The target is a bacterial DUF559 domain-containing protein: MKQRAQDLRRNMTDAENRMWYYLRNRRLDGYKFVREHVIGNYIADFVCREKKLIVEIDGGQHMDAIAYDSFRTKELESRGYRVLRIWNHEVFTNIQGVMDSILNLLKT

The starting binder is a nanobody of 123 residues: EVQVVESGGGLVQPGGSLRLSCAASGFGSGFTSRYVAWYRQAPGNQHERVAIISRRGATAYPDSVKGRFTISRDNAKNTGYLQMNSLKSEDTAVYYCARIEGSDLGPGRYAYWGQGTQVTVSS

Predicted structure:
Amino acid sequence: MKQRAQDLRRNMTDAENRMWYYLRNRRLDGYKFVREHVIGNYIADFVCREKKLIVEIDGGQHMDAIAYDSFRTKELESRGYRVLRIWNHEVFTNIQGVMDSILNLLKT
Amino acid sequence: EVQVVESGGGLVQPGGSLRLSCAASGFGSGFTSRYVAWYRQAPGNQHERVAIISRRGATAYPDSVKGRFTISRDNAKNTGYLQMNSLKSEDTAVYYCARIEGSDLGPGRYAYWGQGTQVTVSS
């Protein structure tokens, strides 16, 4: 059965698609985002290339891998990128807050 | 239970080709992993990711294999592939498939791994 938009809360793919709905076609204050953008040896979820802002959806089980995330984040920061991590639950429960956070970083 | 099984490894001469397959089960009907990735590890070395592909087909490779290896996936069959061409002795390793459900920048803890398939490139 075809899932409704509210079912996007059930997995990471749905969270990615919901985020893209709000970012595509310059919908966030005219900034252009691309999805699944290759940077070095990594594929970033969403990137505004003009502002070098990466937005990544986090699945919420990062506590054992904090040091690992630091290494990858530092690699991308060395290339001039800022990385914002968004918990996938927030995409479903507080999308406006997520978009406000992204916009704030874009304007900094 | 999610299971990931690699196949297609073997012995091949330098310059030869192999195609690895990565079958997955237990994800449920219609579900596919966000990323499929291939890693390799030779004795005495740290593991190295040699390819990654997103659900939508974006790919990334390290310079050591770029142009020689091609990752692909068939979402309907929930299967990933690694085509390895122009193989060199330094490609000898155990190759592991990973099914990644988190972001590419996330930890390997969101990954389901196979047990590996041996690739040996030798005269």

The site spans strands carrying target Glu36, Tyr42, Ile43 and Glu56, helices carrying Arg9, Glu16 and Arg72, and loops that include Asp45 and Gly59 to His62. The nanobody's CDR1 and CDR2 loops gather around target Ile43 and nearby acidic residues, while CDR3 reaches Glu56, Arg72 and the Gly59 loop. Numbering is sequential along each chain and follows no antibody scheme. All structures and binding outcomes here are computed predictions, not laboratory measurements.

## Mutant 1: Ser103Arg

The Ser103Arg mutant's predicted affinity decreases relative to the starting design, our first lead. In CDR3, Ser103 hydrogen-bonds to target Glu56. Arginine might seem a natural partner for that acid, but the mutant cannot be placed reliably on the target. Its positive charge may sit badly near target Arg72 and Arg85.

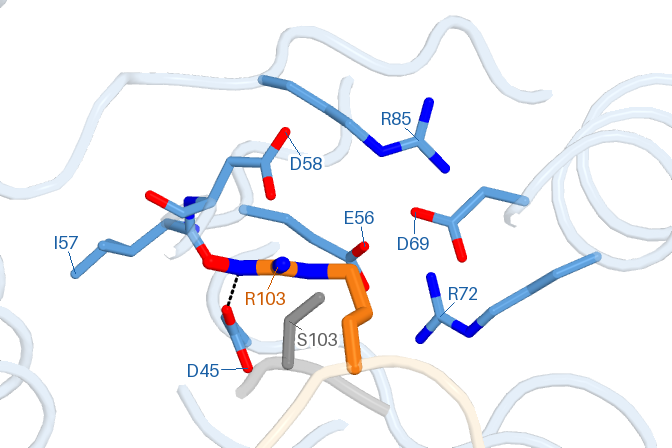
Ser103Arg near target Glu56, Arg72 and Arg85, with the old side chain gray, the new one orange and target residues blue. Only one of the repeated predictions is pictured each time, with dashes for its possible hydrogen bonds; the text goes by what most predictions agree on, which may be fewer bonds.

## Mutant 2: Ser103Tyr/Leu105Tyr/Pro107Trp/Arg109His

For Ser103Tyr/Leu105Tyr/Pro107Trp/Arg109His, the prediction is no real difference from the current lead. Tyr103 trades serine's hydrogen bond for packing along target Glu56 to Asp58 and bonds to Asp69 and Arg85. Binder position 105 leaves target Tyr42, Glu56, Arg72 and Leu76 for Ala65 and Asp69, and position 107 moves from His62 and Ala65 to Tyr68. His109 meets target Gln61 and Ala65, where arginine only grazed Asp64. Gains and losses across CDR3 appear to cancel, and the lead stays.

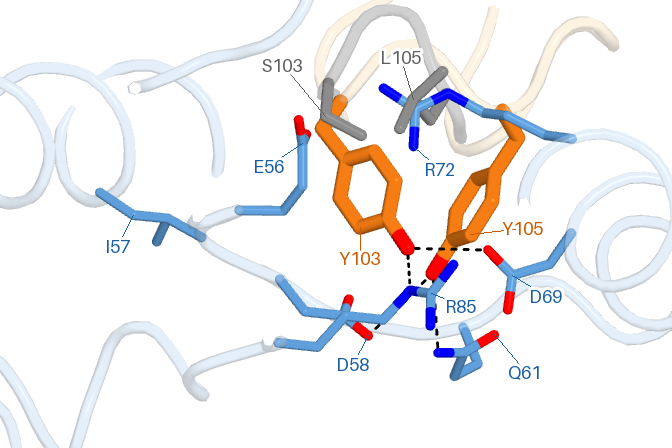
Leu105Tyr and Ser103Tyr with target Glu56, Asp58, Asp69 and Arg85.

## Mutant 3: Tyr110Lys

In silico, the Tyr110Lys mutant's affinity is on par with the current lead, and it is not kept. The CDR3 tyrosine rests against target Gly59 and Gln61, whereas lysine only brushes Asp64. Binder Pro107 gains packing against target Arg85, which may offset the loss of the ring.

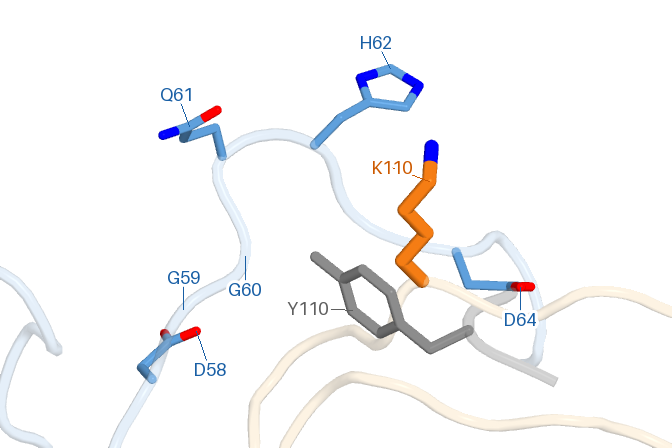
Tyr110Lys beside target Gly59, Gln61 and Asp64.

## Mutant 4: Ala58Trp

Judged against the current lead, the Ala58Trp mutant's predicted hold on the target is looser. Ala58 in CDR2 lies against target Ile43, as do binder Tyr35 and Ile52. With tryptophan, no dependable binding pose emerges. A likely inference is that an indole ring needs more room than this cluster offers.

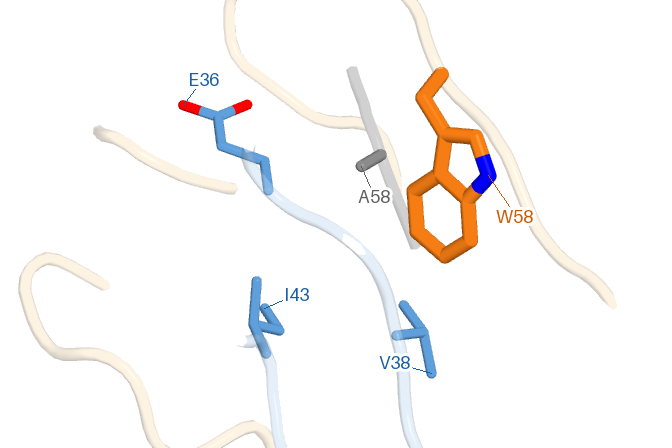
Ala58Trp with target Glu36, Val38 and Ile43.

## Mutant 5: Arg34Met/Ser54Gly/Ala60Tyr/Asp104Asn

I'd call Arg34Met/Ser54Gly/Ala60Tyr/Asp104Asn a predicted loser against the current lead. In the lead, Arg34 forms salt bridges with target Glu16 and Asp45, Ser54 hydrogen-bonds to target Glu36, Ala60 touches target Asn41, and Asp104 bonds to target Arg72 and the Ile43 backbone. The mutant's placement is uncertain. Removing two charges and a hydroxyl plausibly undoes much of this polar network, but no single substitution can be blamed.

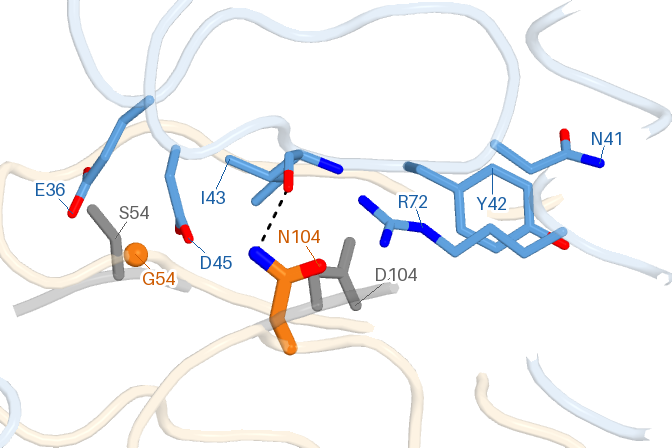
Asp104Asn and Ser54Gly with target Glu36, Ile43 and Arg72.

## Mutant 6: Tyr35Thr

With Tyr35Thr, computed affinity falls below that of the current lead. Tyr35 in CDR1 both packs against target Ile43 and hydrogen-bonds to Asp45. There is no trustworthy complex to inspect for threonine, but this short, branched side chain probably cannot fill the space the ring occupies.

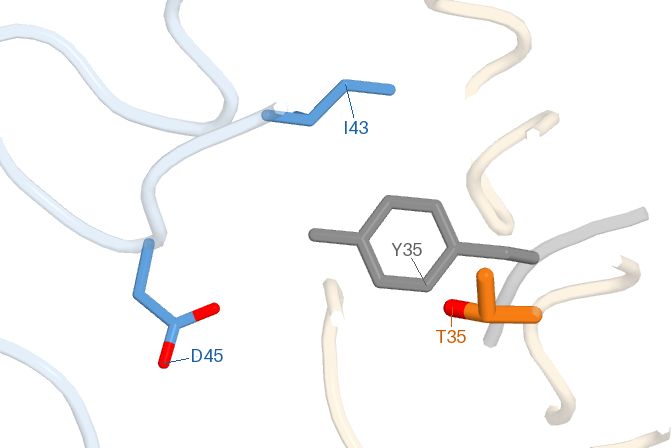
Tyr35Thr beside target Ile43 and Asp45.

## Mutant 7: Ala60Tyr/Leu105Asn/Gly108Ile/Arg109Asn

For Ala60Tyr/Leu105Asn/Gly108Ile/Arg109Asn, the prediction is worse binding than the current lead. Beforehand, Ala60 sits against target Asn41, and Leu105 among target Tyr42, Glu56, Arg72 and Leu76. Binder Gly108 and Arg109 make little or no contact. The mutant has no well-defined pose, so the cause stays open. Ala60Tyr has now appeared in two losing combinations, though never alone.

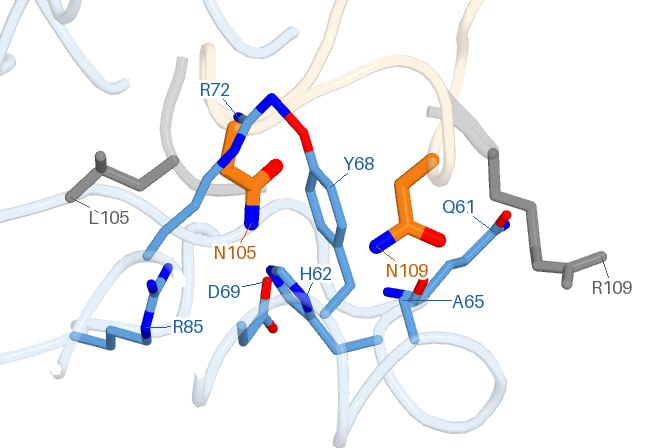
Leu105Asn and Arg109Asn laid onto the earlier design's pose, near target His62, Ala65, Asp69 and Arg72.

## Mutant 8: Tyr110Arg

In silico, Tyr110Arg about matches the current lead's affinity and is not carried forward. Arginine gives up the tyrosine's contacts with target Gly59 and Gln61 and finds no lasting partner, while binder Arg34 adds packing against target Glu16. Together with the lysine mutant, this suggests that the ring at position 110 is dispensable in this lead.

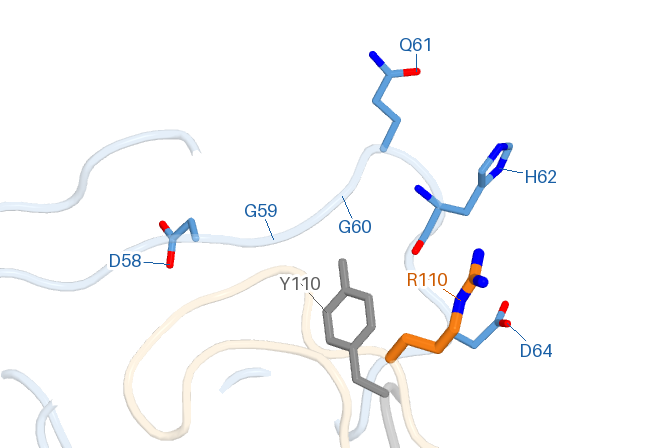
Tyr110Arg beside target Gly59, Gly60 and Gln61.

## Mutant 9: Ser54Thr/Asp104Thr/Leu105Arg/Gly106Tyr

Compared with the current lead, Ser54Thr/Asp104Thr/Leu105Arg/Gly106Tyr has a looser modelled hold. Binder Ser54 normally bonds to target Glu36, and binder residues 104 to 106 all engage target Arg72, through backbone hydrogen bonds or packing. The new contacts cannot be assigned with confidence. Losing an acid and adding a base beside that arginine could be unfavorable, as could restricting the backbone by replacing glycine.

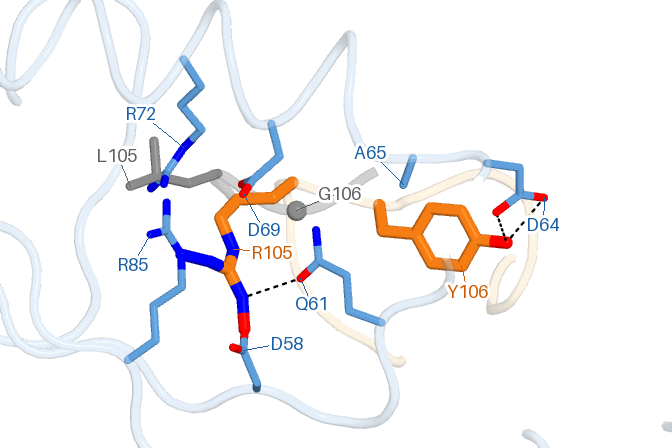
Leu105Arg and Gly106Tyr with target Asp58, Asp69, Arg72 and Arg85.

## Mutant 10: Arg56Tyr

I'd call Arg56Tyr a loser for predicted binding, relative to the current lead. Arg56 in CDR2 lies along target Arg35 and Glu36. Tyrosine removes the like-charge pairing with Arg35, yet yields no convincing complex. Attraction to target Glu36 may matter more than repulsion from its neighbor.

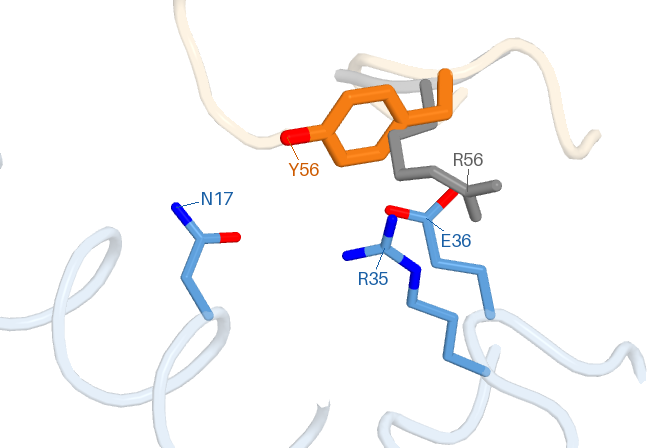
Arg56Tyr with target Asn17, Arg35 and Glu36.

## Mutant 11: Arg56Gly

The Arg56Gly mutant's expected affinity drops relative to the current lead. Glycine has no side chain to lay against target Arg35 and Glu36, and the pose is again unresolved. Since both a large ring and the smallest residue fare worse, arginine's charge and flexible reach seem useful here.

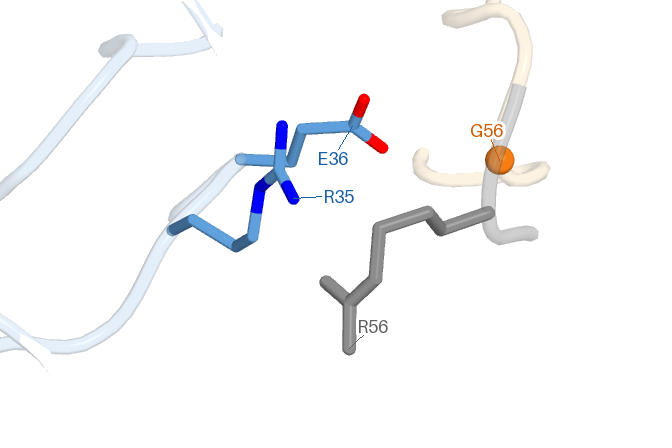
Arg56Gly beside target Arg35 and Glu36.

## Mutant 12: Tyr35His

For Tyr35His, the prediction is better binding, and this mutant becomes the current lead. Histidine keeps the packing against target Ile43 but loses the hydrogen bond to Asp45. Binder Ser54 now touches target Ile43, while binder Ala58 no longer does. Read alongside Tyr35Thr, this suggests that a flat ring matters more than the tyrosine hydroxyl, and that a smaller ring may let CDR2 settle more favorably.

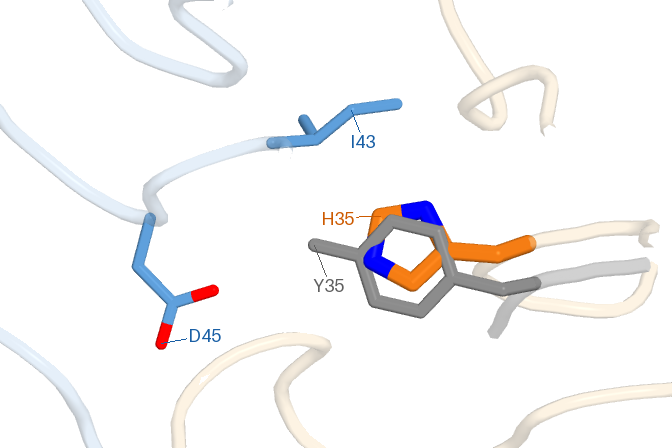
Tyr35His beside target Ile43 and Asp45.

## Mutant 13: Pro107Gly

In silico, Pro107Gly improves affinity over the current lead, and it is carried forward with His35. By this stage Pro107 only skims target Asp58, Gln61 and Arg85, and glycine is similarly faint against Asp69 and Arg72. Binder Tyr110 gains contact with target Gly60, while binder Leu105 loses target Tyr42. Direct contacts do not explain the gain, although glycine's backbone freedom may help CDR3 adjust.

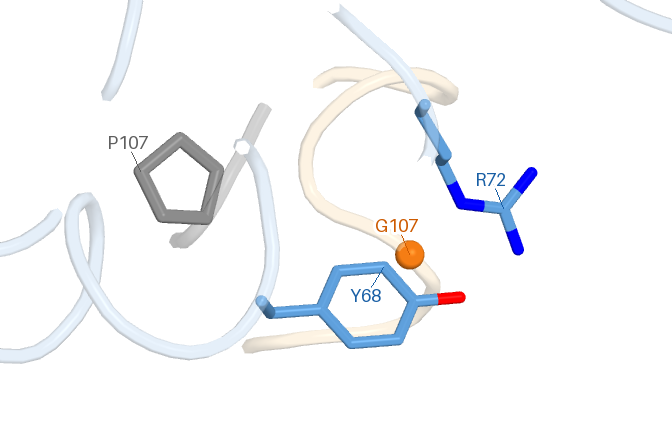
Pro107Gly near target Tyr68 and Arg72, with the old binder laid onto the new pose.

## Mutant 14: Phe27Asn/Ile52Phe/Ala60Asp/Leu105Trp

Judged against the current lead, the predicted hold of Phe27Asn/Ile52Phe/Ala60Asp/Leu105Trp is far looser. All four original residues provide packing: Phe27 against target Arg9, Ile52 against target Ile43, Ala60 against target Asn41, and Leu105 against target Glu56, Leu76 and Val83. No reliable arrangement is found afterward. Crowding at positions 52 and 105, the lost ring at 27 and the new charge at 60 are all possible causes.

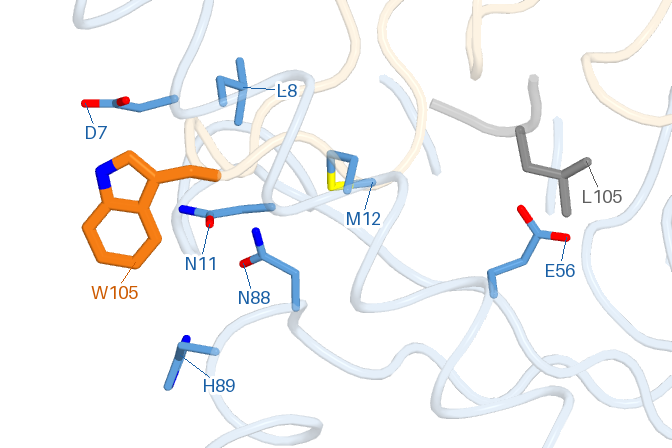
Leu105Trp laid onto the earlier design's pose, with target Leu8, Met12, Glu56 and His89.

## Mutant 15: Thr59Ala

I'd call Thr59Ala neutral for predicted binding, so the current lead keeps its threonine. Either residue at this CDR2 position makes only glancing contact with target Val38 and Ile43. Trimming the side chain apparently removes little that the interface uses.

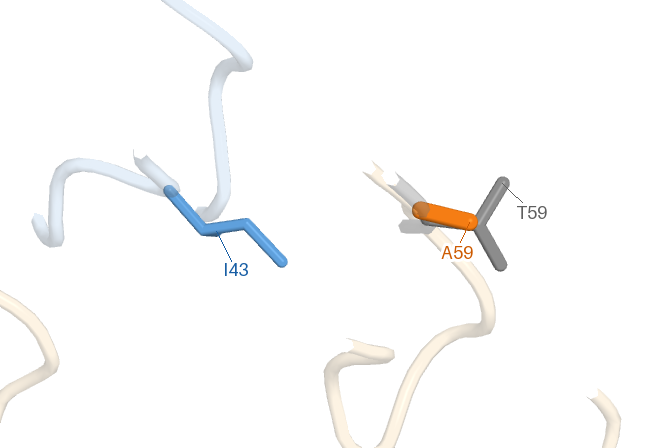
Thr59Ala near target Ile43.

## Mutant 16: Phe31Glu/Glu101Phe/Leu105Ser/Tyr112Ile

With Phe31Glu/Glu101Phe/Leu105Ser/Tyr112Ile, predicted affinity increases over the current lead, and all four substitutions are kept. Binder Phe31 and Glu101 both packed against target Arg9. Now Glu31 forms a salt bridge with it and Phe101 supplies the packing, a pairing that suits arginine's flat, charged end. Ser105 touches target Arg72 in place of leucine's Glu56, Leu76 and Val83, and Ile112 loses tyrosine's contact with target Ala5.

Elsewhere, binder Arg34 and Tyr110 gain packing against target Glu16 and Met12, respectively, and binder Arg49 no longer sits near the like charge of target Arg72. Binder Phe27 loses target Arg9, and binder Arg55 its bond to target Thr13. The new arrangement around Arg9 is a plausible source of the gain, but no mutant isolates it.

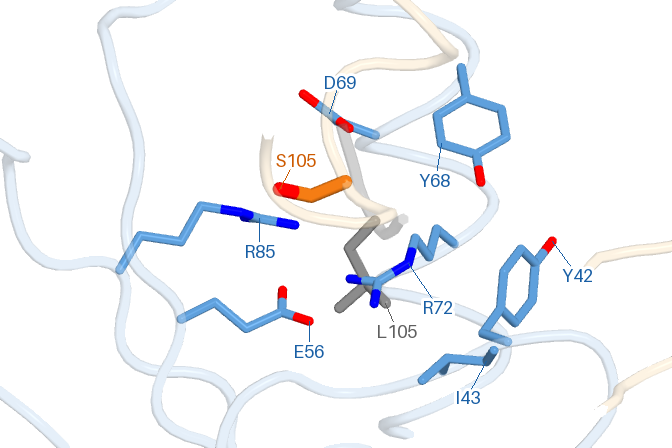
Leu105Ser with target Tyr42, Glu56, Tyr68 and Arg72.

## What the predictions favor

The best design carries Phe31Glu/Tyr35His/Glu101Phe/Leu105Ser/Pro107Gly/Tyr112Ile. It is predicted to bind far better than the start, with moderate confidence in its modelled interface.

Its sequence is: EVQVVESGGGLVQPGGSLRLSCAASGFGSGETSRHVAWYRQAPGNQHERVAIISRRGATAYPDSVKGRFTISRDNAKNTGYLQMNSLKSEDTAVYYCARIFGSDSGGGRYAIWGQGTQVTVSS

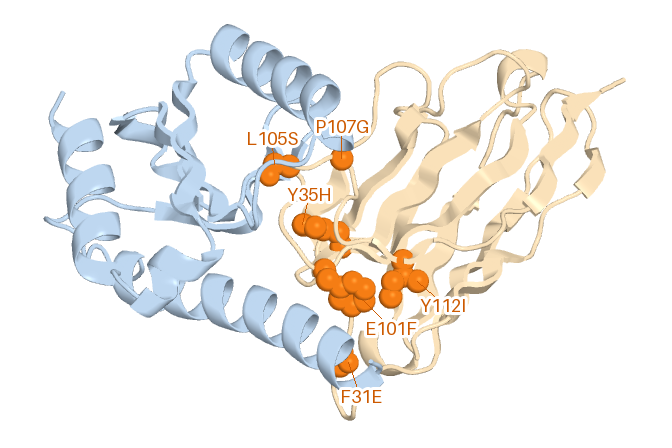
The final complex, with the target pale blue, the binder pale orange and side chains that differ from the start as orange spheres.

The predictions favor compact packing around target Ile43, supplied by binder His35, Ile52 and Ser54. Histidine does best of the residues tried at position 35, and alanine is preferred to tryptophan at 58.

Around that center, the favored design matches charges. Binder Arg34 pairs with target Glu16 and Asp45, binder Arg55 with Glu16, and binder Arg56 with Glu36. Target Arg72 takes the acid of binder Asp104, and target Arg9 takes an acid at binder position 31 and an aromatic ring at 101. Of these binder residues, only Arg56 is tested alone.

In CDR3, the predictions favor glycine over proline at 107 and accommodate serine at 105. Binder Arg109 ends in a salt bridge with target Asp58, and binder Tyr110 against target Met12 and Gly59, although both positions tolerate change in the starting design. The predictions argue against threonine at 35, a bulky ring at 58, removing Arg56, and combinations that replace polar contacts such as Ser54 and Asp104 together.